Fitting a Two-Helix Minibinder to a Mixed Greasy and Charged Site on a CBS Domain Protein

The target is a CBS domain-containing protein from Methanobacterium, and the binder is a minibinder of 64 residues. The site poses a mixed chemical problem. Tryptophan, valine, leucine and isoleucine offer nonpolar surface, while glutamate, aspartate, lysine and arginine sit close by and call for partners of suitable charge or polarity. A binder has to cover the first group without neglecting the second. In what follows, structures and binding effects alike are computed, not measured.

Target sequence: MDVKEIMIEGVETIDEDENLEIALKKSTEEGEGGSLIVEHDGEVVGIITTWDVLEEIGNDRNLKDIKVQDAMETHLVTIHTDDTIEHAAKEMVDHGIWRLPVEEAGQIVGIVSATDILVNRIRKIM

Starting binder sequence: LREFLLNLRPELRILMPMLREYVEEIAQGMSEGEARELRAAGERMDRDNAGKIERALAVVDAHN

Predicted complex (target, then binder):
Amino acid sequence: MDVKEIMIEGVETIDEDENLEIALKKSTEEGEGGSLIVEHDGEVVGIITTWDVLEEIGNDRNLKDIKVQDAMETHLVTIHTDDTIEHAAKEMVDHGIWRLPVEEAGQIVGIVSATDILVNRIRKIM
Amino acid sequence: LREFLLNLRPELRILMPMLREYVEEIAQGMSEGEARELRAAGERMDRDNAGKIERALAVVDAHN
Repeated sequence: MDVKEIMIEGVETIDEDENLEIALKKSTEEGEGGSLIVEHDGEVVGIITTWDVLEEIGNDRNLKDIKVQDAMETHLVTIHTDDTIEHAAKEMVDHGIWRLPVEEAGQIVGIVSATDILVNRIRKIM
Repeated sequence: LREFLLNLRPELRILMPMLREYVEEIAQGMSEGEARELRAAGERMDRDNAGKIERALAVVDAHN
């Protein structure tokens, strides 16, 4: 089964000059907390995760004082729409992440989550 | 915020171990030693993330 069959189309984005308070609000609007694609002038420059924001909260930092660019990961781990969900699961485990941006033709076109993979596995067993 | 942090606890405790278990099942040719290393690395990541959750909760509670 390919990632495109279970992915959520579209991505949440944030500009690198925004602050972590905005990042937290955007990431929690999706319910379980998510990854945000970080952009500058419409170009992807990184990714920021719930764990990145939680680190700063735990250090008692004022999130309004921290720019996304100062907390983001610049090495994006992505998966392709034609990749298998098994490969996506391996990437998630290897990098300790719960969501992977899905790319096609050099663009991020969606997000696949650990929950979606596990739900699909349960359906196959039944 | 506090409710969001509390909801992360069960996800970390349940979801990630289930995902690692799935990866072990589909990884044909993985030795017992490799599977043990995968679990150990994953458990370390889970402990680190649990620490982040608990430290964040402590800060949130101190400000309330």

The binder's helix 1 lies mainly along the target's Trp98, Leu118 and Val93, and its helix 2 runs past Trp51, Ile57 and Asp60. Every mutation below is in the binder. The starting design is the first reference, and a variant replaces the reference only when it is predicted to bind better.

Assume F4M, K52I and H63N are introduced together. Phe4, early in helix 1, packs on the target's Thr28, Gly33 and Thr50. In helix 2, Lys52 lies against Trp51 and His63 hydrogen-bonds to Asp60. Is binding to the target predicted to drop?

Prediction: Yes, it is predicted to drop, and the reference stays. The model gives no reliable placement for the new side chains, so contacts do not explain the loss, and none of the three mutations can be singled out.

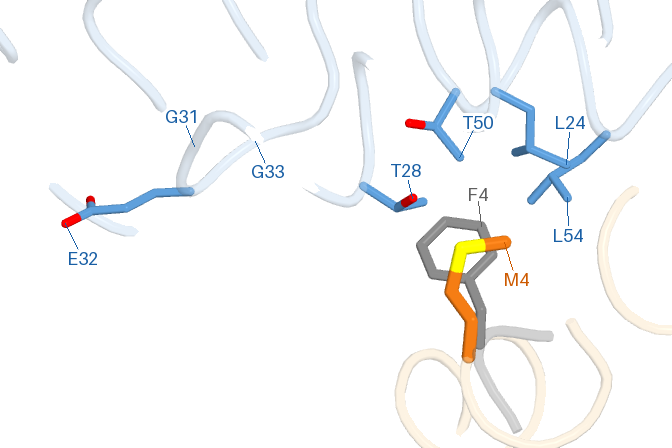
Close-up of F4M, with the old side chain in gray, the new one in orange and target residues, including Thr28, Gly33 and Thr50, in blue. Throughout, dashed lines are the polar contacts of just the one model drawn; only those that persist from model to model count as bonds in the text.

Could N49S boost the binder's affinity for the target? Asn49, midway along helix 2, packs on the target's Trp51.

Prediction: Yes, it likely boosts binding, and the variant becomes the reference. Ser49 still packs on Trp51 and now hydrogen-bonds to the target's Trp98. A small polar side chain probably suits this spot because it can serve both tryptophans.

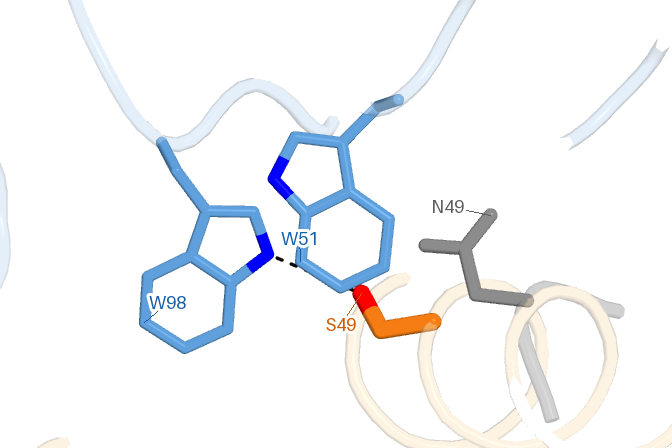
Close-up of N49S beside the target's Trp51 and Trp98.

Should A41Q go into the next affinity-maturation round? Ala41, in helix 2, packs on the target's Val93.

Prediction: No; it seems to undermine binding severely, so the reference stays. Gln41 hydrogen-bonds to the backbone of the target's Asp94 but no longer packs on Val93. The likely reason is size: the longer side chain seems a poor fit where alanine sat, and the new hydrogen bond does not compensate.

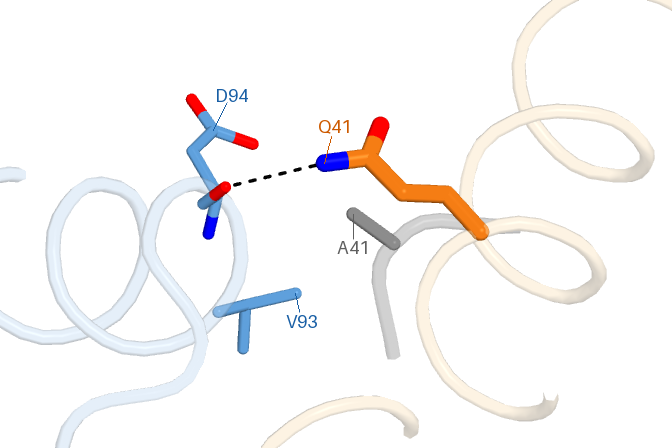
Close-up of A41Q beside the target's Val93 and Asp94.

Assume L38I, K52L and A56K are introduced, all in helix 2. Leu38 packs on the target's Val93, Lys52 on Trp51 and Ala56 on Ile57. Is binding predicted to drop?

Prediction: Yes, by a large margin, and the reference stays. No dependable pose emerges for the new side chains. Placing a charged lysine next to nonpolar Ile57 may be part of the cost, but the three mutations cannot be separated.

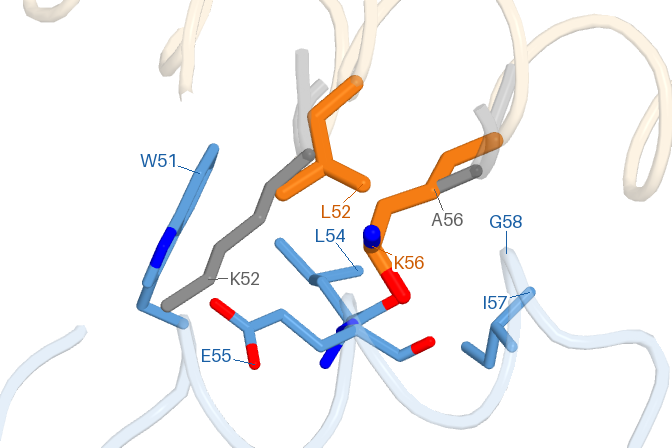
Close-up of A56K and K52L near the target's Trp51, Leu54, Glu55, Ile57 and Gly58.

Could H63N, on its own, improve the binder's affinity? His63, near the end of helix 2, hydrogen-bonds to the target's Asp60.

Prediction: No, binding likely stays level, and the reference is kept. Asn63 only grazes Asp60, while Leu19 gains packing on the target's Trp98. The histidine's hydrogen bond may therefore contribute little.

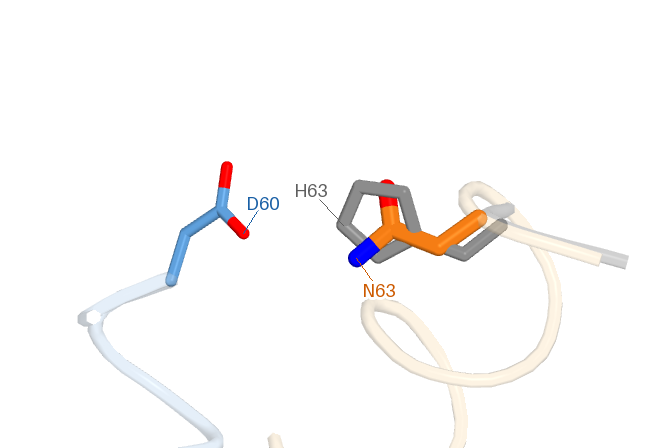
Close-up of H63N beside the target's Asp60.

Should A41W go into the affinity-maturation round? The reference still has Ala41 packed on the target's Val93.

Prediction: No; it seems to undermine binding badly, and the reference stays. The new side chain has no trustworthy placement. Tryptophan is far bulkier than alanine, so crowding is the likely problem, in keeping with the poor prediction for glutamine here.

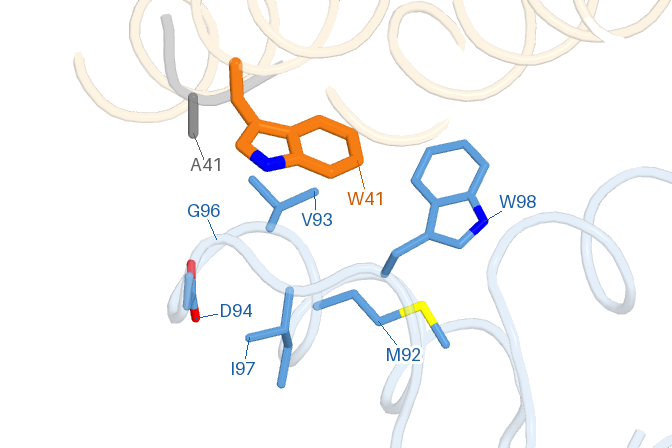
Close-up of A41W near the target's Met92, Val93, Asp94, Gly96, Ile97 and Trp98.

Assume E11L is introduced. Glu11, in helix 1, makes no steady contact with the target in the reference. Is binding predicted to drop?

Prediction: No, it is predicted to rise, and the variant becomes the reference. Leu11 packs on the target's Gly31. Elsewhere, the binder's Leu8 gains contact with Glu32, Ile26 with Glu86 and Leu38 with Lys90. The nonpolar side chain may help by adding contact where glutamate made none.

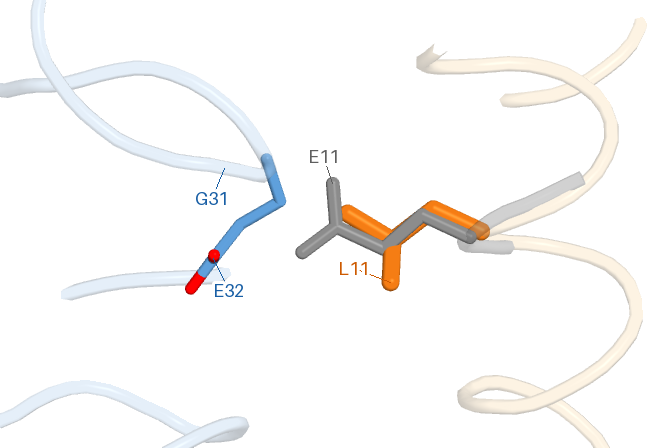
Close-up of E11L beside the target's Gly31 and Glu32.

Could Y22F, G33E and A40E together boost affinity? Tyr22, in helix 1, hydrogen-bonds to the target's Glu86 and packs on Glu86, Ala89, Ile117, Leu118 and Arg121. Gly33 and Ala40, in helix 2, have no steady target contact.

Prediction: No, binding likely stays level, and the reference is unchanged. Phe22 loses the hydrogen bond and the Leu118 contact but keeps the other packing; Glu33 and Glu40 still touch nothing steadily. The aromatic ring may matter more at position 22 than the hydroxyl, though the companion mutations blur that reading.

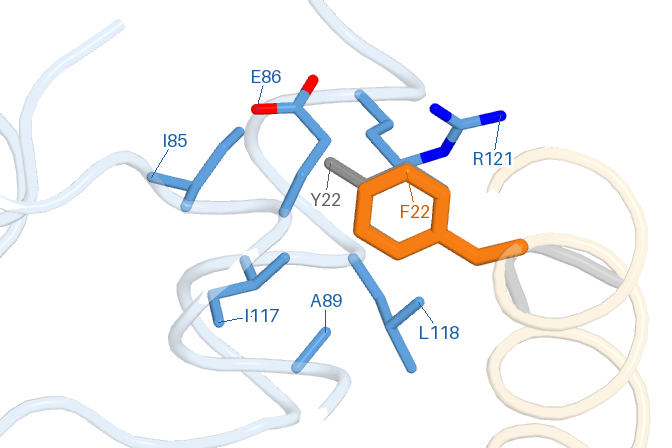
Close-up of Y22F near the target's Ile85, Glu86, Ala89, Ile117, Leu118 and Arg121.

Should F4M, Y22F and G42L go into the maturation round as a set? Phe4 packs on the target's Thr28 and Thr50, Tyr22 has the hydrogen bond and packing just described, and Gly42, in helix 2, only brushes Val93.

Prediction: Yes; the set seems to boost binding, and it becomes the reference. Met4 keeps both threonines and adds Leu24. Phe22 gives up the hydrogen bond but adds Ile85. Leu42 now packs on Val93. More nonpolar contact is the likely benefit, though its share among the three mutations is unknown.

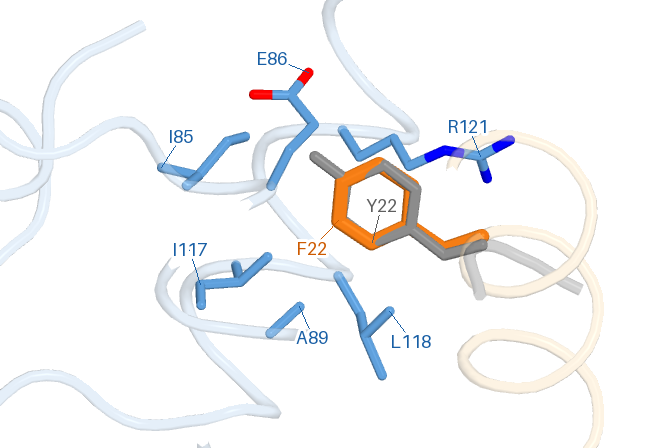
Close-up of Y22F, here made alongside F4M and G42L, near the target's Ile85, Glu86, Ala89, Ile117, Leu118 and Arg121.

Assume M18T is introduced. Met18, in helix 1, packs on the target's Leu118 and Ile122. Is binding predicted to drop?

Prediction: Yes, it is predicted to drop, and the reference stays. Thr18 still touches both residues, so the list of contacts alone does not show the loss. Threonine is shorter and more polar, and probably covers this nonpolar pair less well.

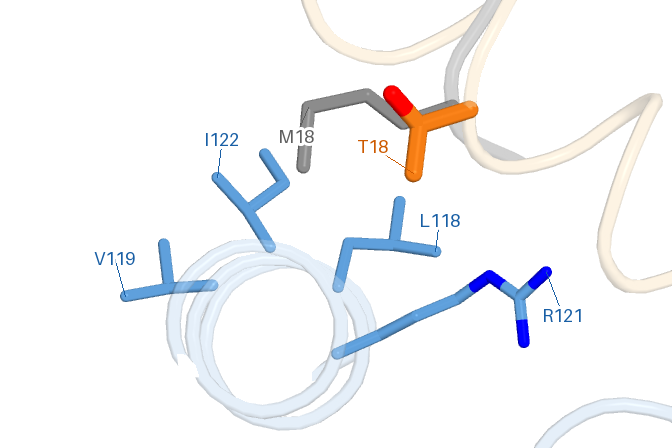
Close-up of M18T near the target's Leu118, Val119, Arg121 and Ile122.

Could L11N, L15R and K52A together boost affinity? Leu11 packs on the target's Glu32, Leu15 on Trp98 and Thr115, and Lys52 on Trp51.

Prediction: No, the set likely reduces binding greatly, and the reference stays. Asn11 hardly meets Glu32, Arg15 keeps Thr115 but loses Trp98, and Ala52 still packs on Trp51. Putting a charge at position 15, in a largely nonpolar area, is a plausible cost, but the mutations are not separated.

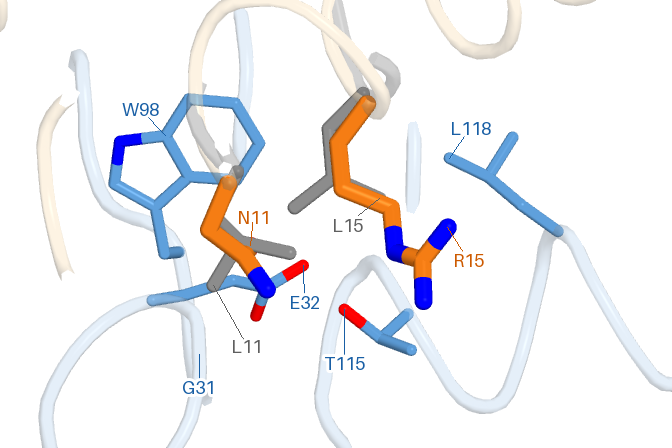
Close-up of L15R and L11N near the target's Gly31, Glu32, Trp98, Thr115 and Leu118.

Should A56P go into the affinity-maturation round? Ala56, in helix 2, packs on the target's Ile57.

Prediction: No; it seems to undermine binding severely, and the reference stays. Pro56 keeps Ile57 and even adds Gly58, so lost contact is not the explanation. Proline tends to disrupt helices, and that is the likely trouble.

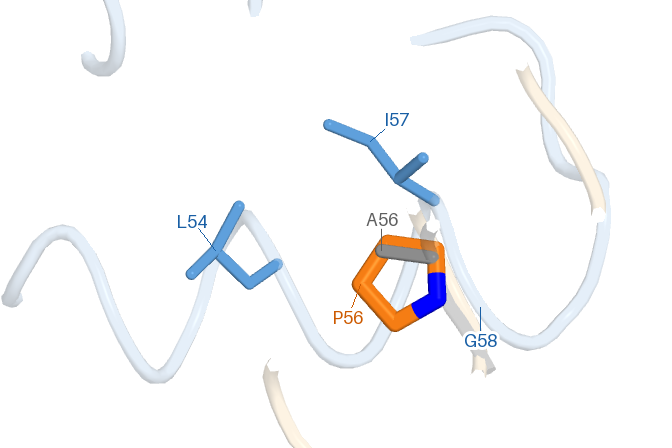
Close-up of A56P near the target's Leu54, Ile57 and Gly58.

Assume L15Y, R55H and H63F are introduced. Leu15 packs on the target's Trp98 and Thr115, Arg55 forms a salt bridge with Glu55, and His63 hydrogen-bonds to Asp60. Is binding predicted to drop?

Prediction: Yes, by a large margin, and the reference stays. Tyr15 actually adds Leu118 and Val119 to its contacts. His55 loses the salt bridge and only skims Gly58, while Phe63 scarcely reaches Asp60. Loss of the charge pairing at Glu55 may weigh most, but this variant cannot prove it.

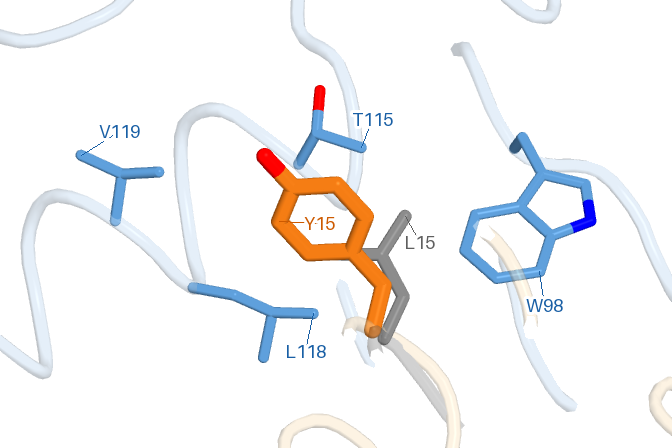
Close-up of L15Y near the target's Trp98, Thr115, Leu118 and Val119.

Could L11V, F22R and L38I together boost affinity? Leu11 packs on the target's Glu32, Leu38 on Lys90 and Val93, and Phe22 on Ile85, Glu86, Ala89, Ile117, Leu118 and Arg121.

Prediction: No, the set likely reduces binding greatly, and the reference stays. The new side chains cannot be placed with any assurance. Arg22 gives up an aromatic ring and brings a positive charge towards the target's own Arg121, which is a plausible but unisolated cause.

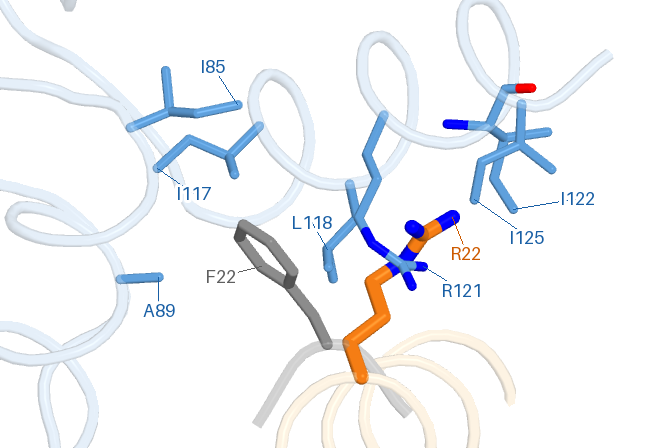
Close-up of F22R, laid onto the earlier design's pose, near the target's Ile85, Ala89, Ile117, Leu118, Arg121, Ile122 and Ile125.

Should L1A, P10K and L11E go into the maturation round together? Leu1, in the loop before helix 1, packs on the target's Ile57. Pro10 makes no steady contact, and Leu11 packs on Glu32.

Prediction: Yes; the set seems to boost binding, and it becomes the reference. Yet Ala1 and Lys10 have no steady target contact, and Glu11 only grazes Glu32. Leu12 gains Trp51 while Met4 loses Thr50. These contacts do not explain the gain, and no single mutation can claim it.

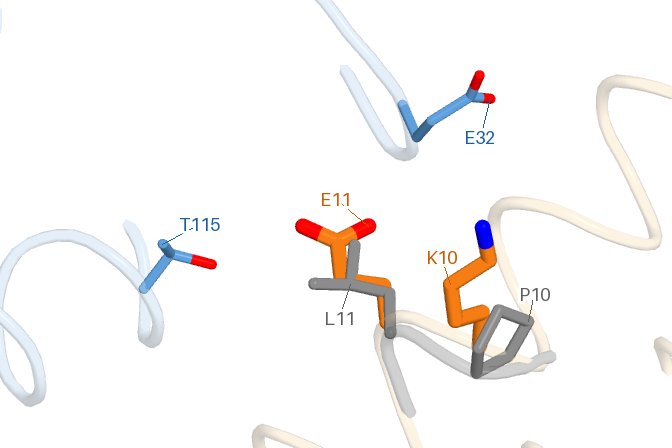
Close-up of L11E and P10K near the target's Glu32 and Thr115.

Assume F22Y, S49N and V59A are introduced. Phe22 has the broad packing described above, Ser49 packs on the target's Trp51 and hydrogen-bonds to Trp98, and Val59, late in helix 2, packs on Gly58 and Asp60. Is binding predicted to drop?

Prediction: No, it is predicted to stay level, and the reference is kept. Tyr22 loses Ile85 and Glu86, Asn49 loses the hydrogen bond, and Ala59 loses Asp60. The binder's Glu21 gains a salt bridge with the target's Arg121, which may offset some of this.

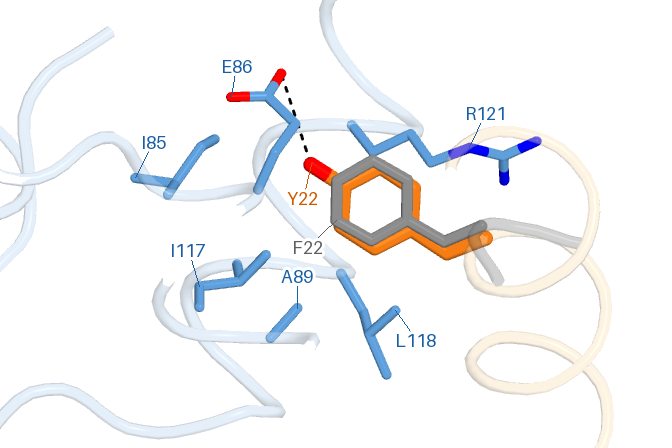
Close-up of F22Y near the target's Ile85, Glu86, Ala89, Ile117, Leu118 and Arg121.

The reference left standing is the best design overall, and it is predicted to bind far better than the start. It differs from the start by L1A, F4M, P10K, Y22F, G42L and N49S; position 11 is glutamate once more.

Final binder sequence: AREMLLNLRKELRILMPMLREFVEEIAQGMSEGEARELRAALERMDRDSAGKIERALAVVDAHN

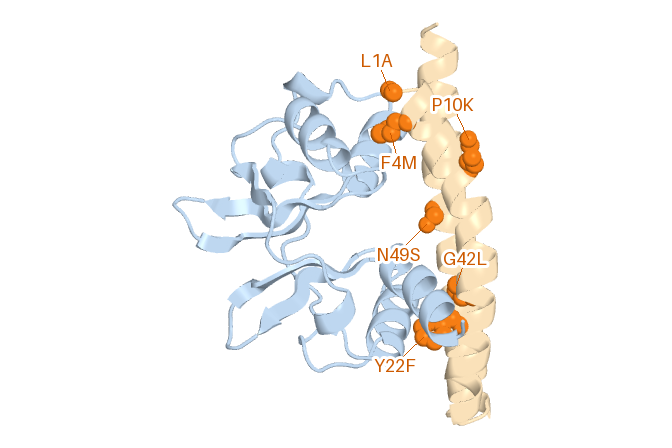
The whole final complex, with the target in pale blue, the binder in pale orange and the side chains that differ from the start as orange spheres.

What does this target want from a binder? The predictions favor nonpolar side chains along helix 1: Leu15 and Leu19 by Trp98, Met18 against Leu118 and Ile122, and an aromatic residue at 22, where phenylalanine and tyrosine both appear tolerable. In helix 2, they favor a small alanine at 41 beside Val93, since both larger replacements fare much worse alone. Serine at 49 is favored for its contacts with the two tryptophans, and alanine at 56, where proline alone is strongly disfavored and lysine appears only in a poor combination.

Other lessons are less certain. Keeping Lys52 by Trp51, Leu38 by Val93 and Arg55 opposite Glu55 looks prudent, but their replacements were tested only in combinations. Leu42 and Met4 arrived in a helpful set, though F4M also belonged to a harmful one. Position 11 stays unresolved: leucine helps alone, yet glutamate returns within a better set. His63 can become asparagine at little predicted cost. Above all, the predictions advise against bulk at 41, proline at 56 and a shorter, more polar side chain at 18, and they give reason to be wary of arginine at 15 or 22.